Engineer: The target is a CAP domain-containing protein from Comamonadaceae: MPAASPLVWNQRLFSAAAGHARDMATRNYFSHTSLDGRSLAQRVAAEGYLWTSVGENLAGGQATVDGVIAGWLSSPGHCSNLMSRQFEAVGVSCVRQAGSRFGHYWVMVLARP

The starting design is a 92-residue minibinder: MEPLSRREQRAVDRLEDELNELFADEGISIEIEAAIMPPDERGREYYMVAVRVYDEDGNQTEVSYRVGPVRSAALFRFLRRIRRFFLELKAQ

In silico complex, binder last:
Amino acid sequence: MPAASPLVWNQRLFSAAAGHARDMATRNYFSHTSLDGRSLAQRVAAEGYLWTSVGENLAGGQATVDGVIAGWLSSPGHCSNLMSRQFEAVGVSCVRQAGSRFGHYWVMVLARP
Amino acid sequence: MEPLSRREQRAVDRLEDELNELFADEGISIEIEAAIMPPDERGREYYMVAVRVYDEDGNQTEVSYRVGPVRSAALFRFLRRIRRFFLELKAQ
Repeated sequence: MPAASPLVWNQRLFSAAAGHARDMATRNYFSHTSLDGRSLAQRVAAEGYLWTSVGENLAGGQATVDGVIAGWLSSPGHCSNLMSRQFEAVGVSCVRQAGSRFGHYWVMVLARP
Repeated sequence: MEPLSRREQRAVDRLEDELNELFADEGISIEIEAAIMPPDERGREYYMVAVRVYDEDGNQTEVSYRVGPVRSAALFRFLRRIRRFFLELKAQ
């Protein structure tokens, strides 16, 4: 397969990721659907990113960036998002919440216009 | 969002069932959700297709696509592309 283009950091995708990570951590759930019912696509659009495709990887428990990236690269679904030629932009966030199920909540959001 | 036609929904359900049978021994499950988005500013309607993958470790991935236009073969063509993707993934 041809090599994928590098992903570019995007502040709006980071904001979507951070908001969802905080929601999951503080309300103690783990899902692509927010407790208020919003989907991944709606969270990204609410940050002002006009997308044609959008992706999200969720992970819980890992304490370091290297650990979470290694886990995502080893997963078939996460590998697809990370290496997709369709995505141009990325944002990643982690929220730490003592007493929660996973302690650390990681969200990676990828997209293209 | 508006629901798919019965024919369209059956195609989505059949693909979802086929993929979950294909990956039954891999420790992952696959969910496909599709619906018709509200019209855009120009009155155009598209399908929204969300593909979700869950693994045994609790990791979750979603990719959502705008697929269109409605009232065309676009959804069925897209489902064939999704099927092809997962068949290739299984073969690795």

Analyst: All structures and effects here are computed, not measured, with each verdict resting on how a model rates the predicted interface.

Engineer: Is E62Y+S64D, in the binder's third strand, favourable for binding?

Analyst: No, it is predicted to be strongly unfavourable. In the parent, the design being edited, both positions pair backbone to backbone with target E56 and V54, and binder E62 lies against target H32 and L40. The mutant cannot be placed reliably, so neither edit can be singled out.

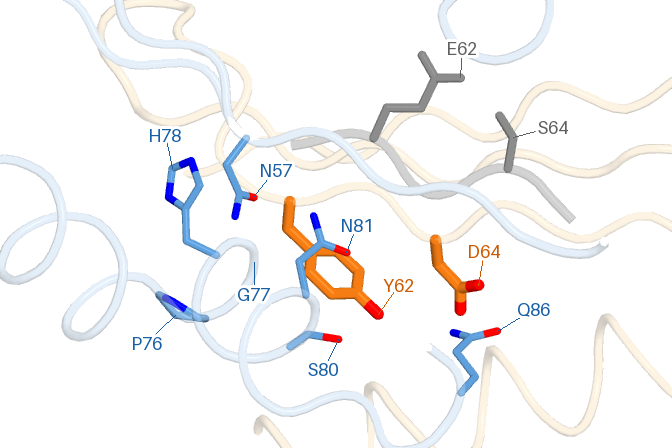
E62Y+S64D overlaid on the parent's pose near target N57, H78 and Q86, with old side chains gray, new ones orange and target residues blue. Each close-up shows one of several predicted models, with close polar atoms joined by dashes; the description keeps to bonds found in a majority of the models.

Engineer: What would you expect V53I+T61W, in strands 2 and 3, to do to binding strength?

Analyst: Weaken it, according to the prediction. Binder V53 rests on target G77, whereas isoleucine only grazes target H78. The tryptophan keeps threonine's hydrogen bonds to target H32 and N57 and adds packing on the latter, so the contacts don't clearly explain the loss.

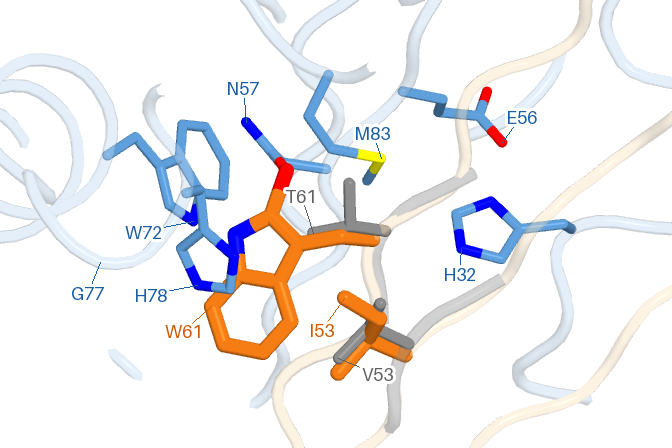
T61W and V53I with target H32, N57, G77 and H78.

Engineer: Is the strand 3 mutant Q60F+S64A expected to keep, gain or lose binding?

Analyst: It is expected to gain, and it becomes the parent. Phenylalanine gives up glutamine's hydrogen bond to the target F30 backbone but still sits against target F30, H32 and L58, a patch that may suit a nonpolar side chain. Alanine keeps the backbone pairing with target V54, and binder F23 and E26 now reach target H78. Either edit could be responsible.

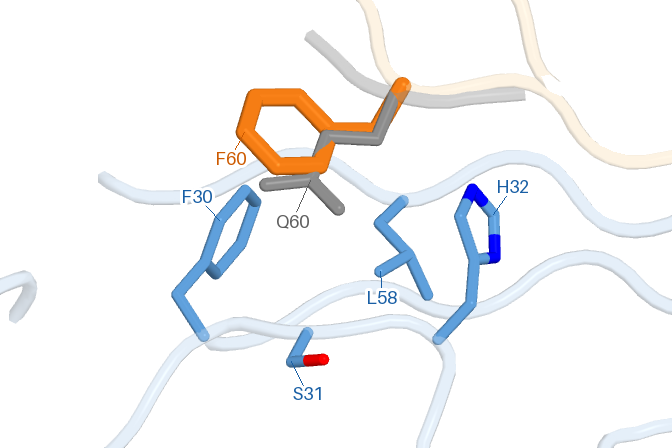
Q60F beside target F30, S31, H32 and L58.

Engineer: Assess whether V53I+F60M is likely to gain or lose affinity.

Analyst: It is predicted to lose affinity. Isoleucine meets target C79 and L82, as valine does in this parent, and methionine keeps phenylalanine's partners while adding target S31. Binder V51 slips off target L82, but little else accounts for the result.

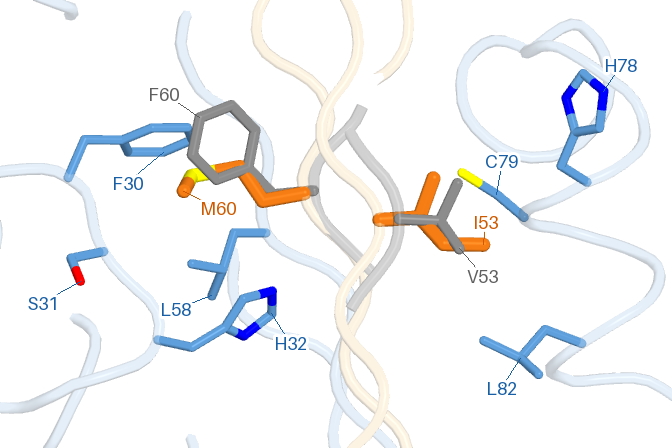
F60M and V53I with target F30, H32, L58, C79 and L82.

Engineer: Would F60M+T61S be a gain or a loss?

Analyst: A predicted loss. Methionine again covers phenylalanine's patch. Binder T61 hydrogen-bonds to target N57 and touches target C79 and M83, while serine, a methyl group smaller, does neither and meets target H78 instead. Binder F23 and E26 also leave that histidine. The methyl may help seat the strand, though this pair doesn't isolate it.

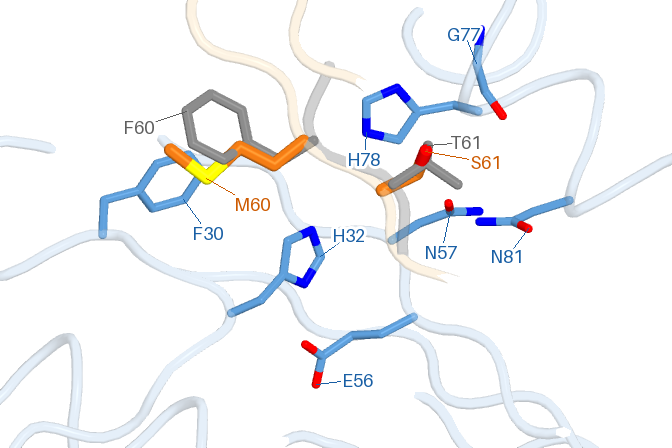
F60M and T61S with target F30, H32, N57 and H78.

Engineer: Is D57L+V63L+L89F a favourable change?

Analyst: No, the model finds it very unfavourable. Binder D57, in a loop, skims target P76, while leucine there finds no lasting partner. In strand 3, V63L keeps target M83 and F87 but loses target L82, and in helix 2, L89F keeps target H78 but loses target N81. The extra hydrophobic bulk seems to fit less well.

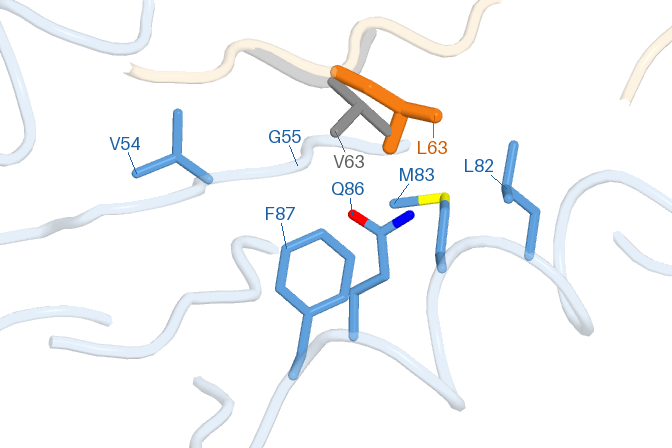
V63L among target L82, M83 and F87.

Engineer: What should V63I+A64Y+Y65F, all in strand 3, do to binding?

Analyst: It is expected to weaken it greatly. Isoleucine adds target G55 to valine's contacts, tyrosine reaches target L40, A41 and W51 where alanine only pairs backbones, and phenylalanine firms up glancing contacts with target S53 and Q86. Yet binder F23 and E26 lose target H78, so the added bulk may shift the binder.

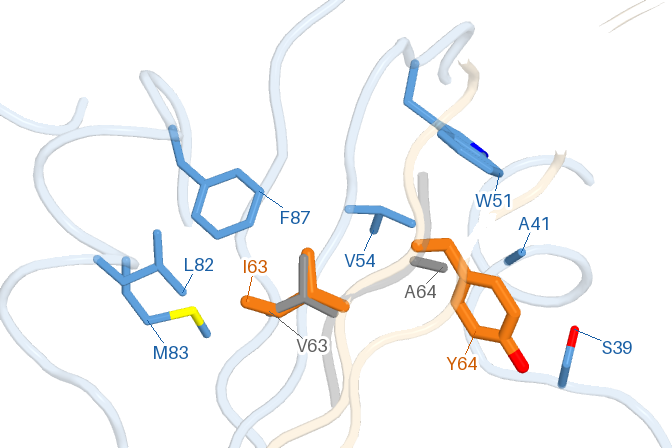
A64Y and V63I with target A41, W51, V54, M83 and F87.

Engineer: Should F23H+N59W keep, gain or lose binding?

Analyst: Gain, by the prediction, and both edits carry forward. Binder N59, at the start of strand 3, only brushes the target, whereas tryptophan spreads across target A59, Q62, V68, G71, W72 and S75. In helix 1, histidine loses phenylalanine's contact with target H78. That suggests the broad indole ring drives the gain, though the edits come together.

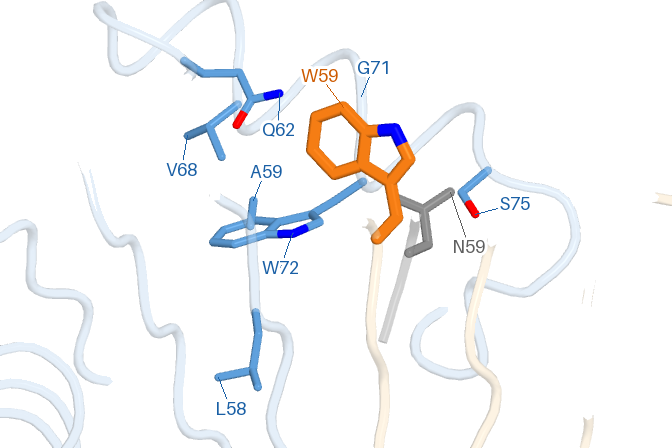
N59W with target A59, Q62, V68, G71, W72 and S75.

Engineer: Is W59N+A64Y likely to gain or lose affinity?

Analyst: It loses a great deal of modelled affinity. Restoring asparagine trades the tryptophan's wide footprint for a faint touch on target C79. Tyrosine again pushes out to target L40, A41 and W51, and binder F60 comes off target F30. Lost packing and crowding could both contribute.

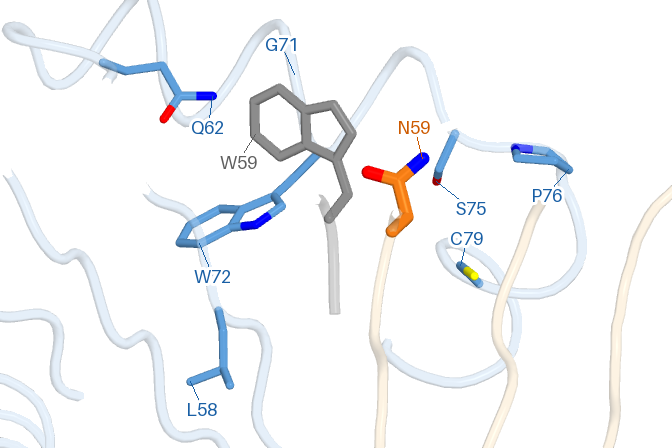
W59N with target Q62, G71, W72 and C79.

Engineer: Would D55P+R66L, in strands 2 and 3, be a gain or a loss?

Analyst: A computed loss. Proline drops aspartate's light contact with target S75 and P76, while leucine preserves arginine's contacts with target W51 and T52. Binder M37 and V53 lose packing too. Proline lacks a backbone NH and may distort its strand, but that is an inference.

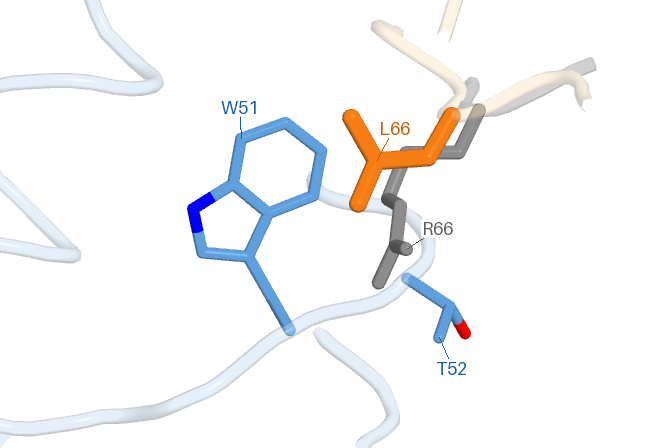
R66L beside target W51 and T52.

Engineer: Is V63W+A64I favourable for binding?

Analyst: No, it is predicted to be markedly unfavourable. Tryptophan extends valine's contact with target M83 to target C79 and F87, and isoleucine presses on target L40, A41, W51 and V54. Meanwhile binder M37, V53 and T61 lose packing, as though the larger side chains keep the strand from settling.

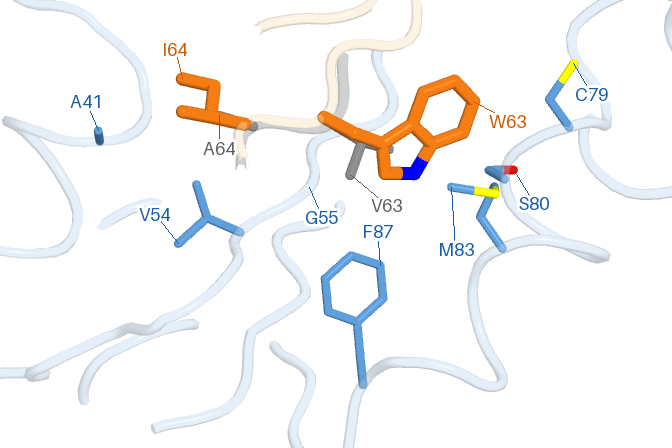
V63W and A64I with target A41, V54, C79, M83 and F87.

Engineer: What would you expect from T61S+E62V?

Analyst: Much weaker predicted binding. In the parent, these mid-strand residues hydrogen-bond to target H32, E56 and N57, and binder E62 leans on target L40. The mutant has no dependable placement, so what replaces those contacts is unknown.

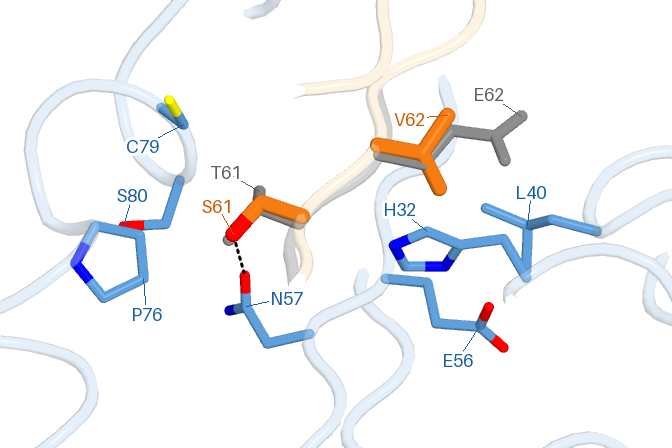
E62V and T61S with target H32, L40, E56 and N57.

Engineer: Is E56R+F60M+Q92R expected to keep, gain or lose binding?

Analyst: It is expected to gain, and this mutant is the new parent. Binder E56 in strand 2 and Q92 at the C-terminus have no stable partners. As arginines, the first hydrogen-bonds to target S74 and the G71 backbone, and the second to target N81. Binder D57 gains a salt bridge to target R101, and binder G58 pairs with target G60. Methionine adds target S31, but it also appears in two losing mutants, so the long, hydrogen-donating arginines are the likelier cause.

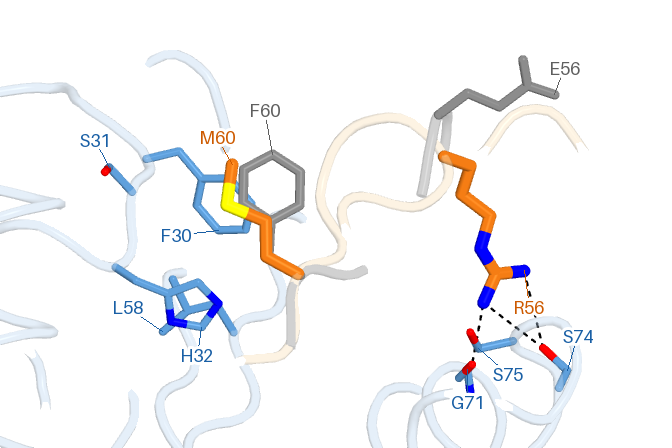
F60M and E56R with target F30, S31, H32, G71 and S74.

Engineer: Assess the likely affinity of V53A+Y65L.

Analyst: It is predicted to fall. Binder V53 now lies against target H78, and the shorter alanine only just reaches target C79. Leucine sits more firmly than tyrosine on target S53 and Q86, but binder R56 loses its bond to target G71. Strand 2 may be less well supported.

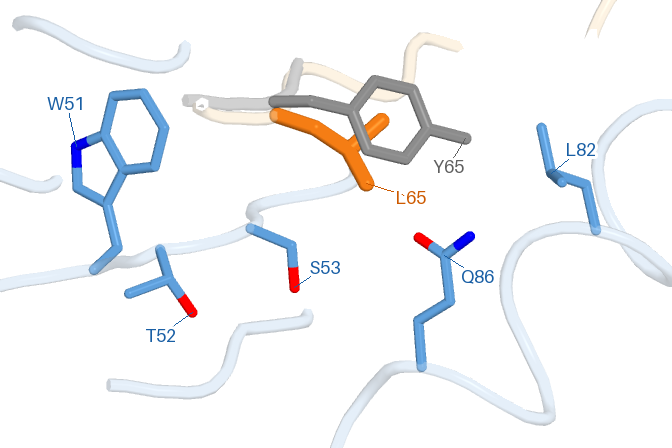
Y65L with target T52, S53 and Q86.

Engineer: Would A64G+Y65L+F85Y be a gain or a loss?

Analyst: A loss, in the model. Glycine keeps the pairing with target V54, although its flexibility generally suits strands poorly. Leucine meets target S53 and S84. In helix 2, F85Y keeps target L82 but lets go of target N81, and binder V63 loses target L82. No single cause stands out.

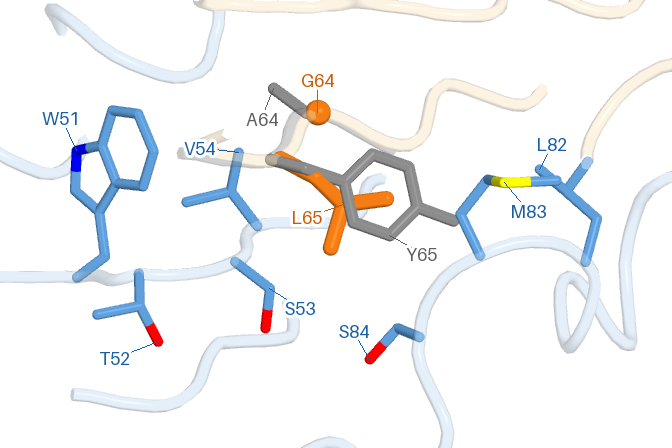
Y65L and A64G with target S53, V54 and S84.

Engineer: Is R56L+G58F a favourable change?

Analyst: No, the prediction is unfavourable. Leucine's side chain cannot make arginine's hydrogen bonds to target G71 and S74. In the loop, phenylalanine keeps glycine's pairing with target G60 and touches target F102, but binder D57 loses that same contact. The new packing probably fails to repay the lost polar bonds.

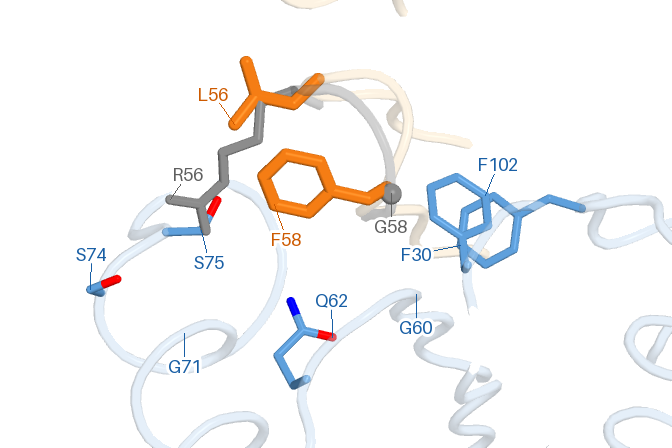
G58F and R56L with target G60, G71, S74 and F102.

Engineer: What should E62S+A64M do to binding strength?

Analyst: It is computed to weaken it sharply. The backbone bonds survive, but serine is too short to reach target L40 as glutamate does. Methionine extends to target L40 and A41, and binder M37 leaves target W51. This again hints at limited room around binder position 64.

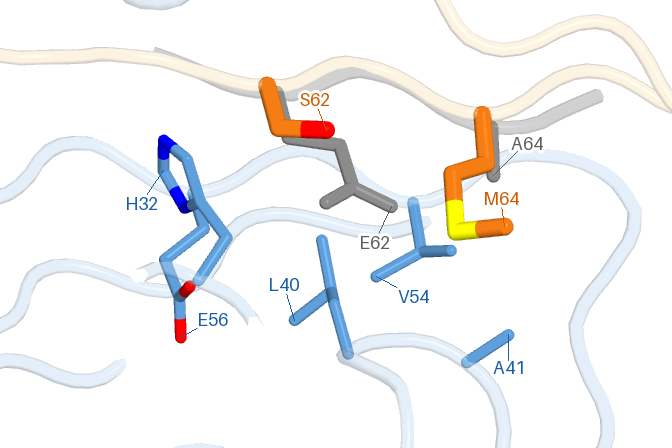
E62S and A64M with target H32, L40, A41, V54 and E56.

Engineer: Should D55T+D57L+T61L keep, gain or lose binding?

Analyst: It is expected to lose heavily. Binder D55 gives up a hydrogen bond to target S75, binder D57 its salt bridge to target R101, and binder T61 its hydrogen bond to target N57. Binder R56 and G58 lose bonds to the target backbone as well, suggesting that these polar contacts support one another.

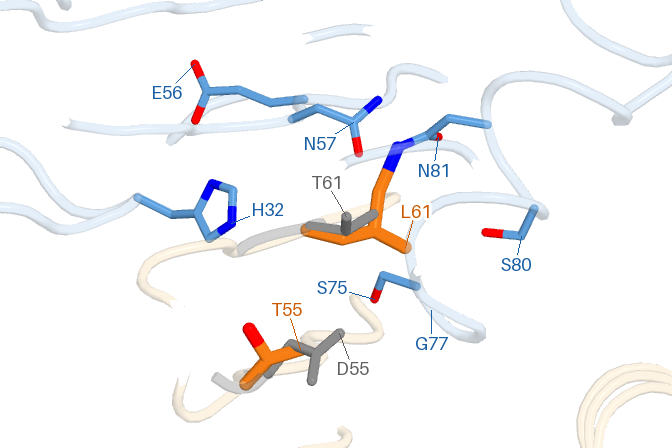
T61L and D55T with target H32, N57 and S75.

Engineer: Is R56Q+A64W likely to gain or lose affinity?

Analyst: A large loss is predicted. Glutamine is polar but shorter than arginine, and it holds neither target G71 nor S74. Tryptophan keeps alanine's backbone pairing and adds target L40, A41 and W51, while binder M37, D57 and M60 each shed packing, plausibly through crowding. The parent stays.

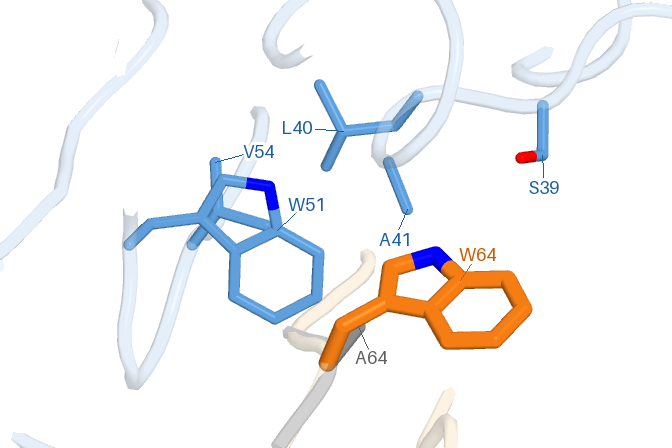
A64W with target L40, A41, W51 and V54.

Engineer: Which design comes out best overall?

Analyst: The one carrying F23H+E56R+N59W+Q60M+S64A+Q92R. It is predicted to bind far better than the start, with a confidently modelled interface: MEPLSRREQRAVDRLEDELNELHADEGISIEIEAAIMPPDERGREYYMVAVRVYDRDGWMTEVAYRVGPVRSAALFRFLRRIRRFFLELKAR

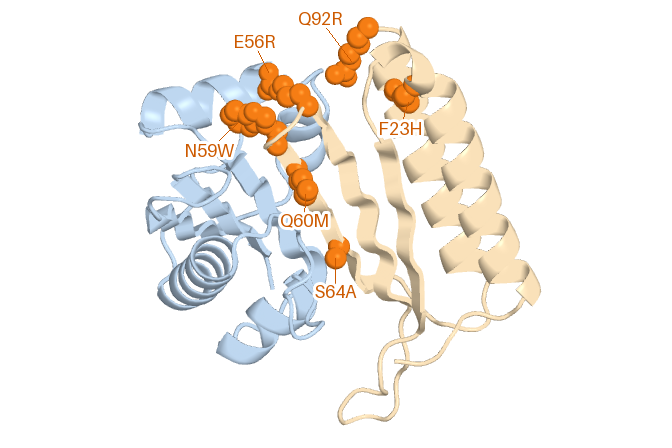
The whole final complex, with the target pale blue, the binder pale orange and side chains that differ from the start as orange spheres.

Engineer: What does this target want from a binder?

Analyst: The predictions favour an extended strand, with binder positions 58, 60, 62, 64 and 66 pairing along the backbone of target G60, L58, E56, V54 and T52. On that stretch they favour tryptophan at 59 for the surface around target V68 and W72, and phenylalanine or methionine at 60 for target F30, H32 and L58. They also favour keeping binder T61 for target N57, binder E62 for target H32 and L40, and the compact binder V63 for target L82 and M83.

Around the strand, they favour keeping binder V53 and supplying polar partners: binder D55 for target S75, binder R56 for target G71 and S74, binder D57 for target R101, and binder R92 for target N81.

They disfavour replacing those polar residues with hydrophobic ones, and adding bulk at binder position 64, where alanine is carried forward. Every mutant that enlarges that alanine fares far worse, even when it adds contacts. Because the edits always come in combination, these preferences are inferences from the overall pattern.